Tuning a minibinder against a putative endonuclease III

The target is a putative endonuclease III from Eremococcus coleocola, or possibly one domain of it: MVLSDKAAYDFLQKIMKLYPQAQPQLIYENAFQLVVALILSARTSDQALAKITPTLFTRYPTPADLAQSKPTEIEAYINQIGLYHQKAKYLYQTGQILVDQFEGQVPATRDDLMKLAGIGRKSANLVLLKAFNIPAFAVDSHIQRIAYHHSLVSPGASLLKIENRVCQLLEADQWGHAHQAMIEFGRHHCRPGGRGDCLTCFK

The starting binder has 76 residues: SPENWTPEDRRAARRLRRAMRAALREARRRAGGREMDRQEIAQVRWKAAKRLLGPGATPQQIEVAIYVNREVMREQ

This is the structural model for those sequences.
């Protein structure tokens, strides 16, 4: 049974109050570095990324530097992480797209960001939010699990339906905090394979 | 609070409302009949507010401007 709008809003507010200072842990200085980090983040820990990104960002400070390289050269900087052949190809292709189509600048719309190799809807929303401070909401596996487990949406609802549900319930300036707070709630209370009694933690 | 809005505040809110409405009309035209989702609508409004306030506007100033616009327009 799907929660009413009021009950779902109250639930989201409880999570946000539990994690009032939720912060992301990715390291980046600009939109391009965030795009690169997000491409690399697939099935890779933040700790593993932190070990490689300083050297990688020094070698490839701009999209042009990626575009003027080649996948095999890029691999040398990221071969410690999984899927590095495909990720190097994505970085090279993304560099080319940014140079050829966007004048070397990371674009600030979801549709244009999704033209970048290795950037899907979730990553595009994170770039908008974190690099441009444009309101956006990204759904990850923690948020998906919470949405099903706590009846924010019907069982089996699409990721887009989860996204729309949260964005309808909250004001746009709350979306970034809700995203990060729900991730923390999923890490600490609503864990994979656990029982569905997460609300006992709110008492 | 609404009782604290000056005439200047109300004028600024009306300018912002017009700018956001114009930006939404343009965005809908470019979408060609596709329904825009809530994020796209919020982003169009946010960008319109940033453009009106100027390149030095902070994210907080932009969010406050949108909030004030919503509250002033609600009184009308």
């Amino acid at each position: 049974m799907v929660l009413s709008d009021k009950a779902a809003y109250d639930f989201l507010q409880k999570i946000m109050k539990l994690y009032p200072q939720a912060q992301p842990q990715l390291i980046y200085e600009n939109a391009f570095q965030l795009v690169v980090a997000l491409i690399l983040s697939a099935r890779t820990s933040d700790q593993a990324l932190a070990k490689i990104t300083p050297t990688l960002f020094t070698r490839y400070p701009t999209p042009a530097d990626l575009a003027q390289s080649k996948p095999t050269e890029i691999e040398a900087y990221i071969n410690q992480i999984g899927l590095y052949h495909q990720k190097a190809k994505y970085l090279y292709q993304t560099g080319q797209i940014l140079v050829d189509q966007f004048e070397g600048q990371v674009p600030a719309t979801r549709d244009d960001l999704m033209k970048l190799a290795g950037i899907g809807r979730k990553s595009a929303n994170l770039v908008l939010l974190k690099a441009f401070n444009i309101p956006a909401f990204a759904v990850d596996s923690h948020i998906q699990r919470i949405a099903y487990h706590h009846s924010l949406v019907s069982p089996g609802a699409s990721l887009l339906k989860i996204e729309n549900r949260v964005c309808q319930l909250l004001e746009a300036d709350q979306w970034g905090h809700a995203h990060q707070a729900m991730i923390e709630f999923g890490r600490h209370h609503c864990r994979p394979g656990g029982r569905g009694d997460c609300l006992t933690c709110f008492k | 609070s609404p009782e604290n809005w000056t005439p200047e505040d109300r004028r600024a809110a009306r300018r912002l409302r017009r700018a956001m409405r114009a930006a939404l009309r343009e965005a809908r035209r470019r979408a060609g009949g596709r329904e825009m989702d809530r994020q796209e609508i919020a982003q169009v409004r946010w960008k319109a507010a940033k453009r009106l306030l100027g390149p030095g506007a902070t994210p907080q100033q932009i969010e406050v401007a949108i909030y004030v616009n919503r509250e002033v327009m609600r009184e009308q």

All structures and outcomes here are computed, with each effect judged by scoring a predicted interface, and none is confirmed by experiment.

The site on the target combines a largely nonpolar patch (Ile134, Pro135, Ala136, Phe137, Cys167 and Trp175) with exposed loop backbone. Around it lie basic Arg110 and Arg121 and acidic Asp111, Glu163, Glu171 and Asp173. The binder lays helix 2 across the patch, while the preceding loop meets the arginines and helix 3 faces the target's Glu171 and Asp173. Each mutant is built from and compared with the reference, meaning the best design so far.

1. R34W/D37W/E63I replaces three charged binder residues. In the loop, Arg34 grazes the target's Asp111 and Asp37 forms salt bridges with its Arg110 and Arg121; on helix 3, Glu63 rests against the target's like-charged Asp173. The mutant scores far below the starting design, which remains the reference. No reliable binding pose emerges. Losing the Asp37 salt bridges is a plausible cause, but the three replacements cannot be judged separately.

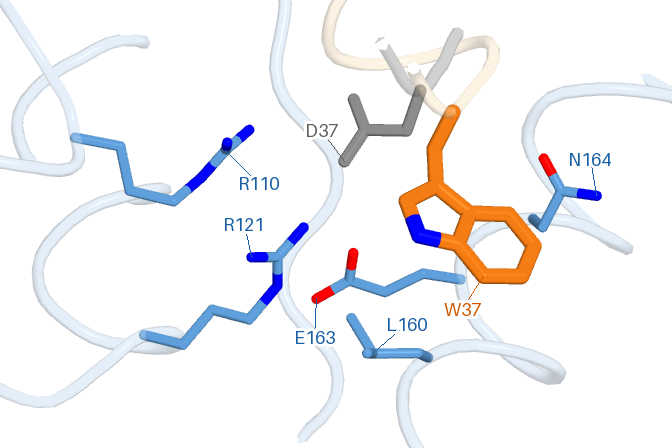
D37W, with the old side chain in gray, the new one in orange and target residues, including Arg110, Arg121 and Glu163, in blue. Each close-up shows one of several predicted models, with close polar atoms joined by dashes; only those that persist from model to model count as bonds in the text.

2. A22E adds a charge on helix 1, where Ala22 has no lasting contact with the target. The score is essentially unchanged, and the replacement is not kept. Glu22 finds no partner either. Elsewhere, binder Arg38 gains a hydrogen bond to the backbone of target Cys167 and packing against Trp175, without evident benefit.

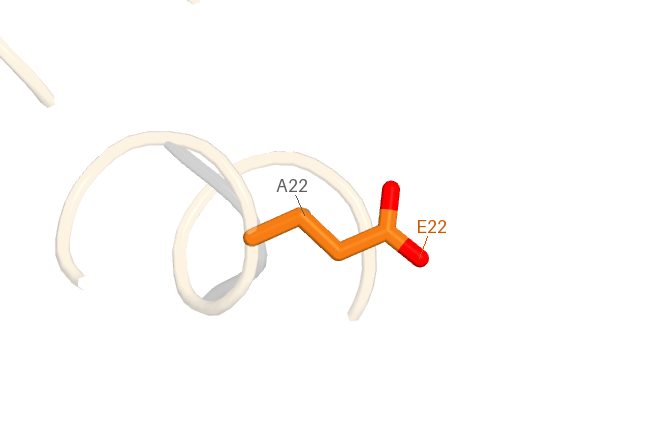
A22E, with no target residue near enough to draw.

3. A12L enlarges another helix 1 alanine that does not engage the target. It is predicted to be harmless but no help, so the reference stands. Leu12 also stays out of the interface, which probably explains the indifference.

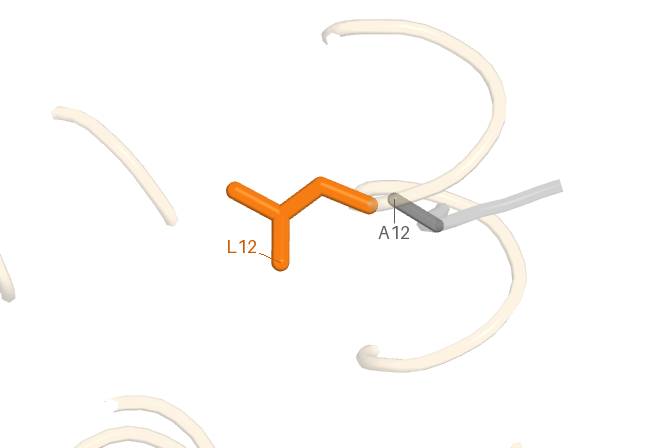
A12L, with no target residue within drawing range.

4. A12L/Q39M/Q60R alters all three helices. Ala12 and Gln60 lack stable target contacts, whereas Gln39 on helix 2 sits among the target's Ala136, Phe137, Glu163, Cys167 and Trp175, hydrogen bonding to Glu163 and the Phe137 backbone. This mutant outperforms the reference in silico, and all three replacements carry forward. Met39 keeps the same neighbors without the hydrogen bonds, while Leu12 and Arg60 make no steady contact. Binder Gln43 gains a hydrogen bond to target Asn125, Arg38 gains the contacts seen in mutant 2, and Trp46 and Lys47 lose some of theirs. A flexible, nonpolar methionine plausibly suits this mostly hydrophobic pocket, although Q39M is not tested alone.

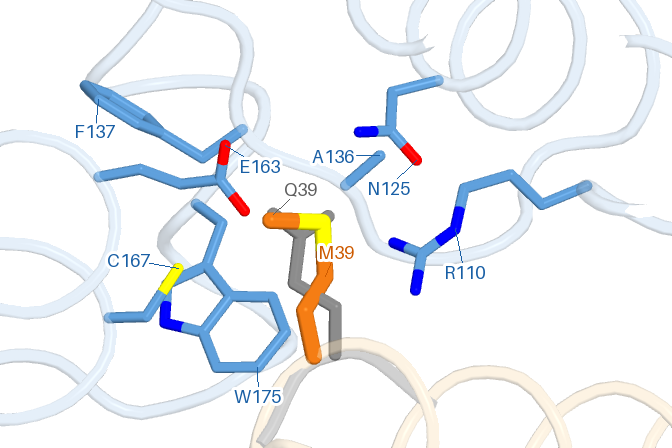
Q39M among target residues including Ala136, Phe137, Glu163, Cys167 and Trp175.

5. K50Q removes a charge from helix 2, where Lys50 hydrogen bonds to the backbone of target Phe132. The mutant is superior by the score and becomes the reference. Gln50 bonds to the backbone of both Phe132 and Asn133. An amide can donate and accept hydrogen bonds, so it may match this exposed loop better than lysine, which only donates.

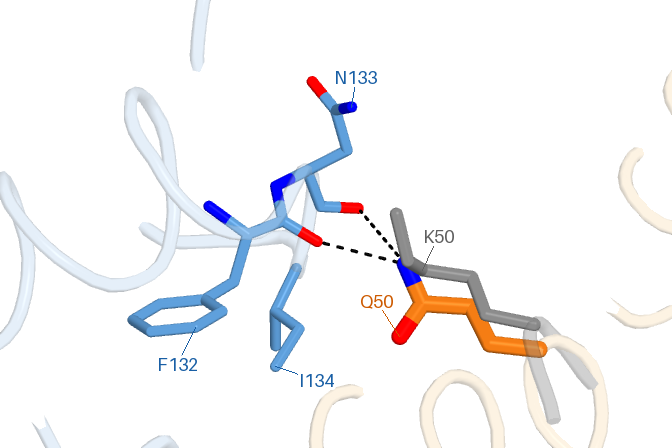
K50Q beside target Phe132, Asn133 and Ile134.

6. A42I puts a larger, branched side chain on helix 2, where Ala42 lies against target Trp175. It is predicted to destabilize the complex severely and is dropped. Ile42 still meets Trp175, but binder Ile66 loses its packing against target Asp173, and binder Asp37 is no longer close to target Glu163. These distant changes suggest that the extra bulk does not fit and shifts the binder on the site.

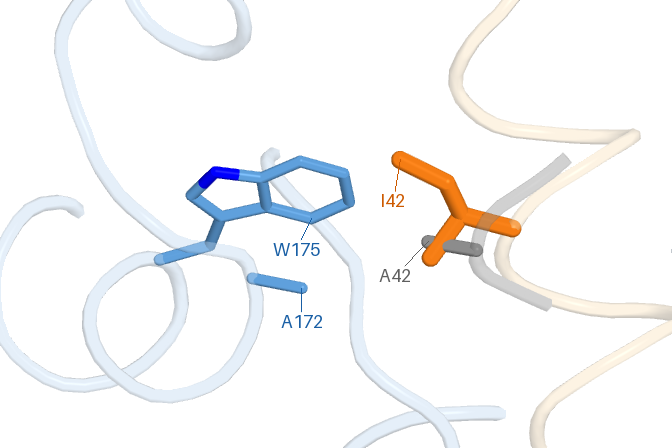
A42I next to target Ala172 and Trp175.

7. W46Y exchanges aromatic rings on helix 2. Trp46 leans on target Pro135 and hydrogen bonds to the backbone of Asn133. The mutant scores level with the reference, so tryptophan stays. Tyr46 retains the proline contact without the hydrogen bond, which suggests that this bond contributes little and that either ring can cover the proline.

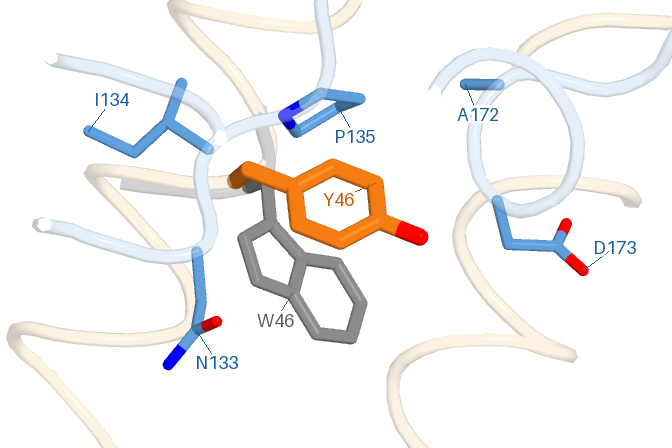
W46Y with target residues including Asn133, Ile134 and Pro135.

8. R74K shortens a basic residue on helix 3 that forms a salt bridge with target Glu171. The predicted effect is neutral, and Arg74 is retained. Lys74 has no persistent target contact, so the bridge appears dispensable, as ion pairs exposed to water often are.

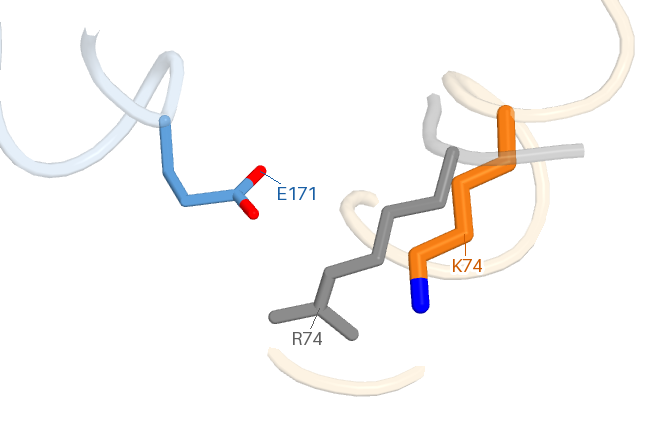
R74K near target Glu171.

9. R38L/R70W/R74H replaces three binder arginines. Arg38 on helix 2 bonds to the target's Cys167 backbone and touches its Gln168 and Trp175. On helix 3, Arg70 lies against target Glu171 and pairs with Asp173, while Arg74 pairs with Glu171. The mutant is far inferior by the score and is discarded. It cannot be placed on the target with confidence. Removing so much positive charge opposite an acidic stretch may be responsible, though no single replacement can be blamed.

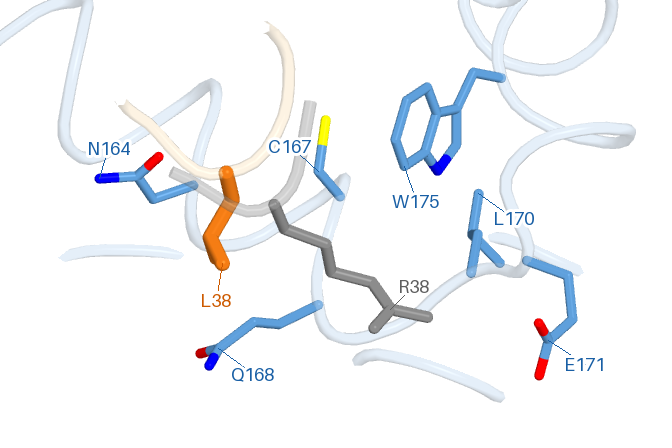
R38L with target residues including Cys167, Gln168, Glu171 and Trp175.

10. N69Q lengthens an amide side chain on helix 3, where Asn69 only brushes target Ala172. The replacement is predicted to be helpful and joins the reference. Gln69 touches Ala172 just as lightly, so the contacts do not explain the gain. Glutamine generally favors helices more than asparagine does, which could help the binder hold its shape.

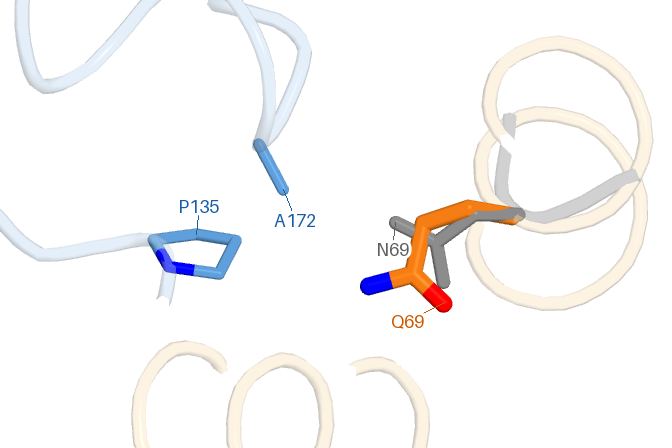
N69Q near target Pro135 and Ala172.

11. R30E/K47M/P59E makes the binder more acidic. Arg30 on helix 1 and Pro59 on helix 3 have no regular target partners in the reference; Lys47 on helix 2 bonds to the backbone of target Ala108 and lies along Ile134. The score hardly moves, and none of the three is adopted. Met47 keeps the Ile134 contact without the hydrogen bond, and binder Gln43 gains a bond to target Arg110. Methionine may adequately mimic the nonpolar stem of lysine, although offsetting effects are possible.

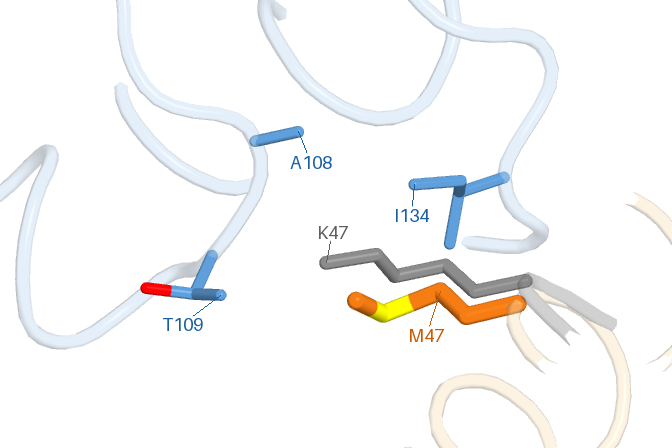
K47M beside target Ala108, Thr109 and Ile134.

12. R38N shortens the helix 2 arginine that reaches the target's Cys167 backbone, Gln168 and Trp175. In silico the mutant performs about as well as the reference, which is unchanged. Asn38 only skims those residues. Binder Met39 also loses contact with target Phe137, and binder Glu40 loses its salt bridge to target Arg110. Arginine thus seems optional here, and its absence alone probably does not account for mutant 9.

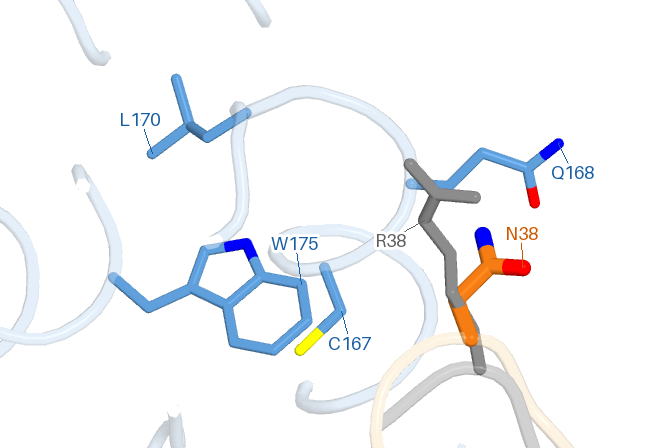
R38N with target Cys167, Gln168, Leu170 and Trp175.

13. M39L introduces a branched side chain where Met39 nestles among the target's Ala136, Phe137, Glu163, Cys167 and Trp175. The mutant scores below the reference, so methionine is kept. Leu39 misses Ala136 but retains the other neighbors. Binder Gln43 and Trp46 gain packing on target Leu128 and Ile134, respectively, while binder Arg34 comes close to the target's like-charged Arg110. Hydrophobicity alone seems insufficient, and the pocket probably favors the reach and flexibility of methionine.

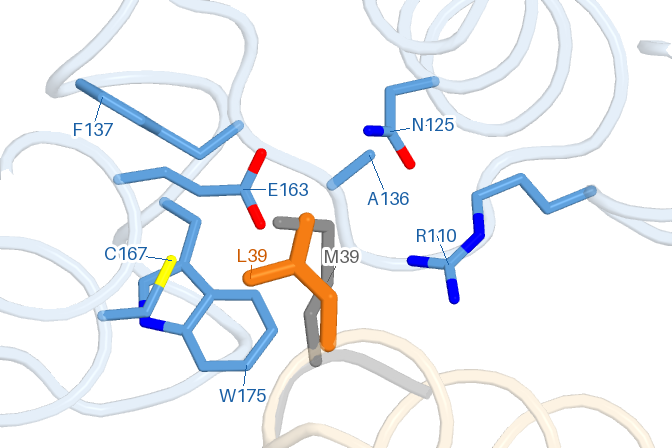
M39L among target residues including Ala136, Phe137, Cys167 and Trp175.

14. R38Q/Q43F/I66V changes three interface residues. Arg38 contacts the target's Cys167, Gln168 and Trp175. Gln43, also on helix 2, rests on target Ile134 and hydrogen bonds to Asn125 and the Pro135 backbone, while Ile66 on helix 3 abuts target Asp173. The combination is predicted to be very harmful and is rejected. It yields no trustworthy pose. Because position 38 tolerates asparagine and I66V is a modest trim, suspicion falls on Phe43, whose bulky ring cannot make glutamine's hydrogen bonds. No mutant isolates it, however.

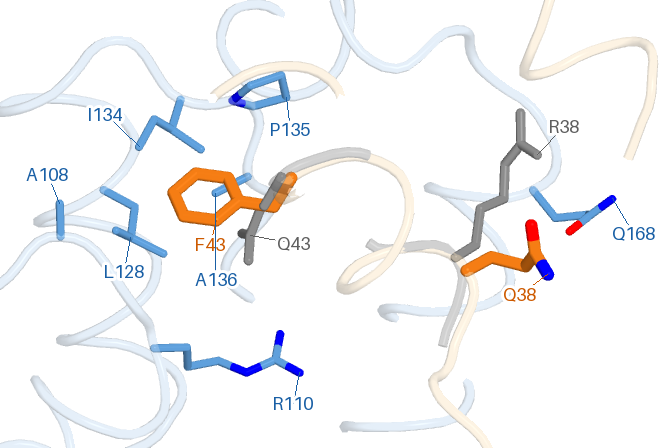
Q43F and R38Q laid onto the reference's pose, with target residues including Leu128, Ile134, Pro135 and Gln168.

15. R34K preserves the charge of a binder loop residue in marginal contact with target Asp111. The two designs score about alike, and Arg34 remains. Lys34 makes no sustained contact, consistent with a peripheral position that adds little to the interface.

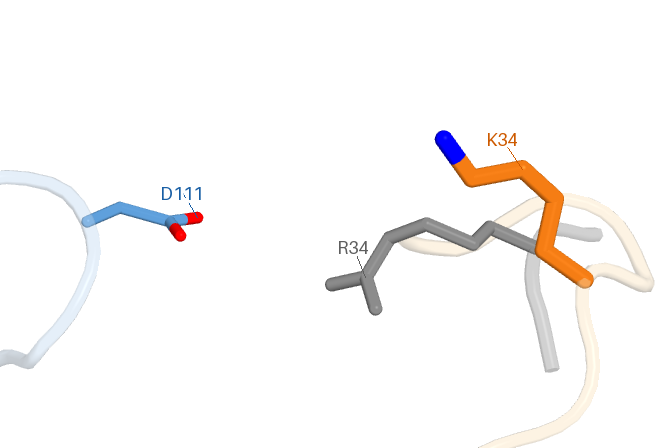
R34K near target Asp111.

16. E40Y places an aromatic ring on helix 2, where Glu40 forms a salt bridge with target Arg110 but also lies near acidic Asp111. It is predicted neither to stabilize nor to destabilize the complex appreciably, and is not kept. Tyr40 makes only glancing contact with Arg110. The lost attraction and the relieved repulsion may roughly cancel.

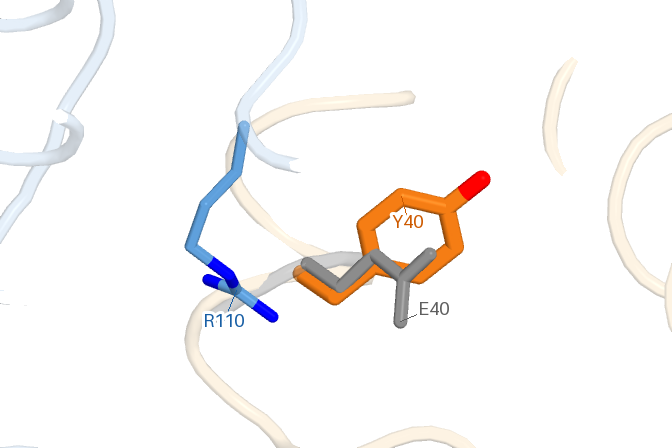
E40Y beside target Arg110.

The best design overall is mutant 10, which carries A12L/Q39M/K50Q/Q60R/N69Q. It scores far above the starting binder, and its interface is predicted with confidence.

Its sequence is: SPENWTPEDRRLARRLRRAMRAALREARRRAGGREMDRMEIAQVRWKAAQRLLGPGATPRQIEVAIYVQREVMREQ

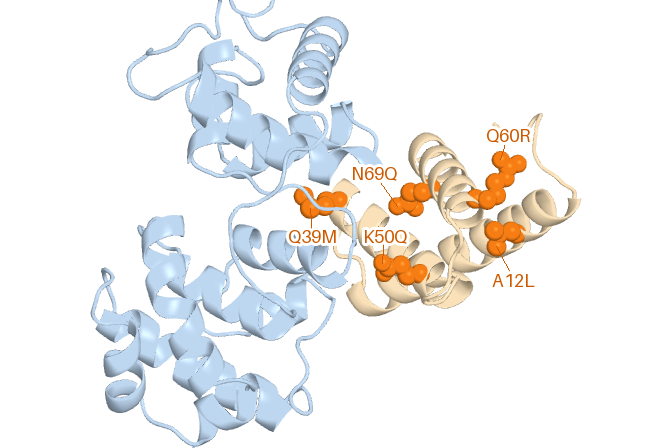
The final complex, with the target in pale blue, the binder in pale orange and the side chains that differ from the start as orange spheres.

Against this target, the predictions favor a helix 2 that fits the nonpolar patch closely and offers hydrogen bonds to the adjoining backbone. Binder position 39 does best with a long, flexible, nonpolar methionine, and position 42 with a small alanine against target Trp175. Position 46 accepts tryptophan or tyrosine over target Pro135. Glutamine is favored at position 50, facing the backbone of target Phe132 and Asn133, and at position 69 on helix 3, for reasons the contacts leave open.

On the weaker evidence of combined replacements, the predictions also favor keeping the binder's polar Gln43, its Asp37 opposite target Arg110 and Arg121, and positive charge such as Arg70 opposite target Glu171 and Asp173. Binder positions 34, 38, 40 and 74 each tolerate the single replacement tried, and those tried alone on helix 1 bring no gain. The changes to avoid are added bulk at 42, leucine at 39, and exchanging several charged or polar interface residues at once in ways that bring in large hydrophobic side chains.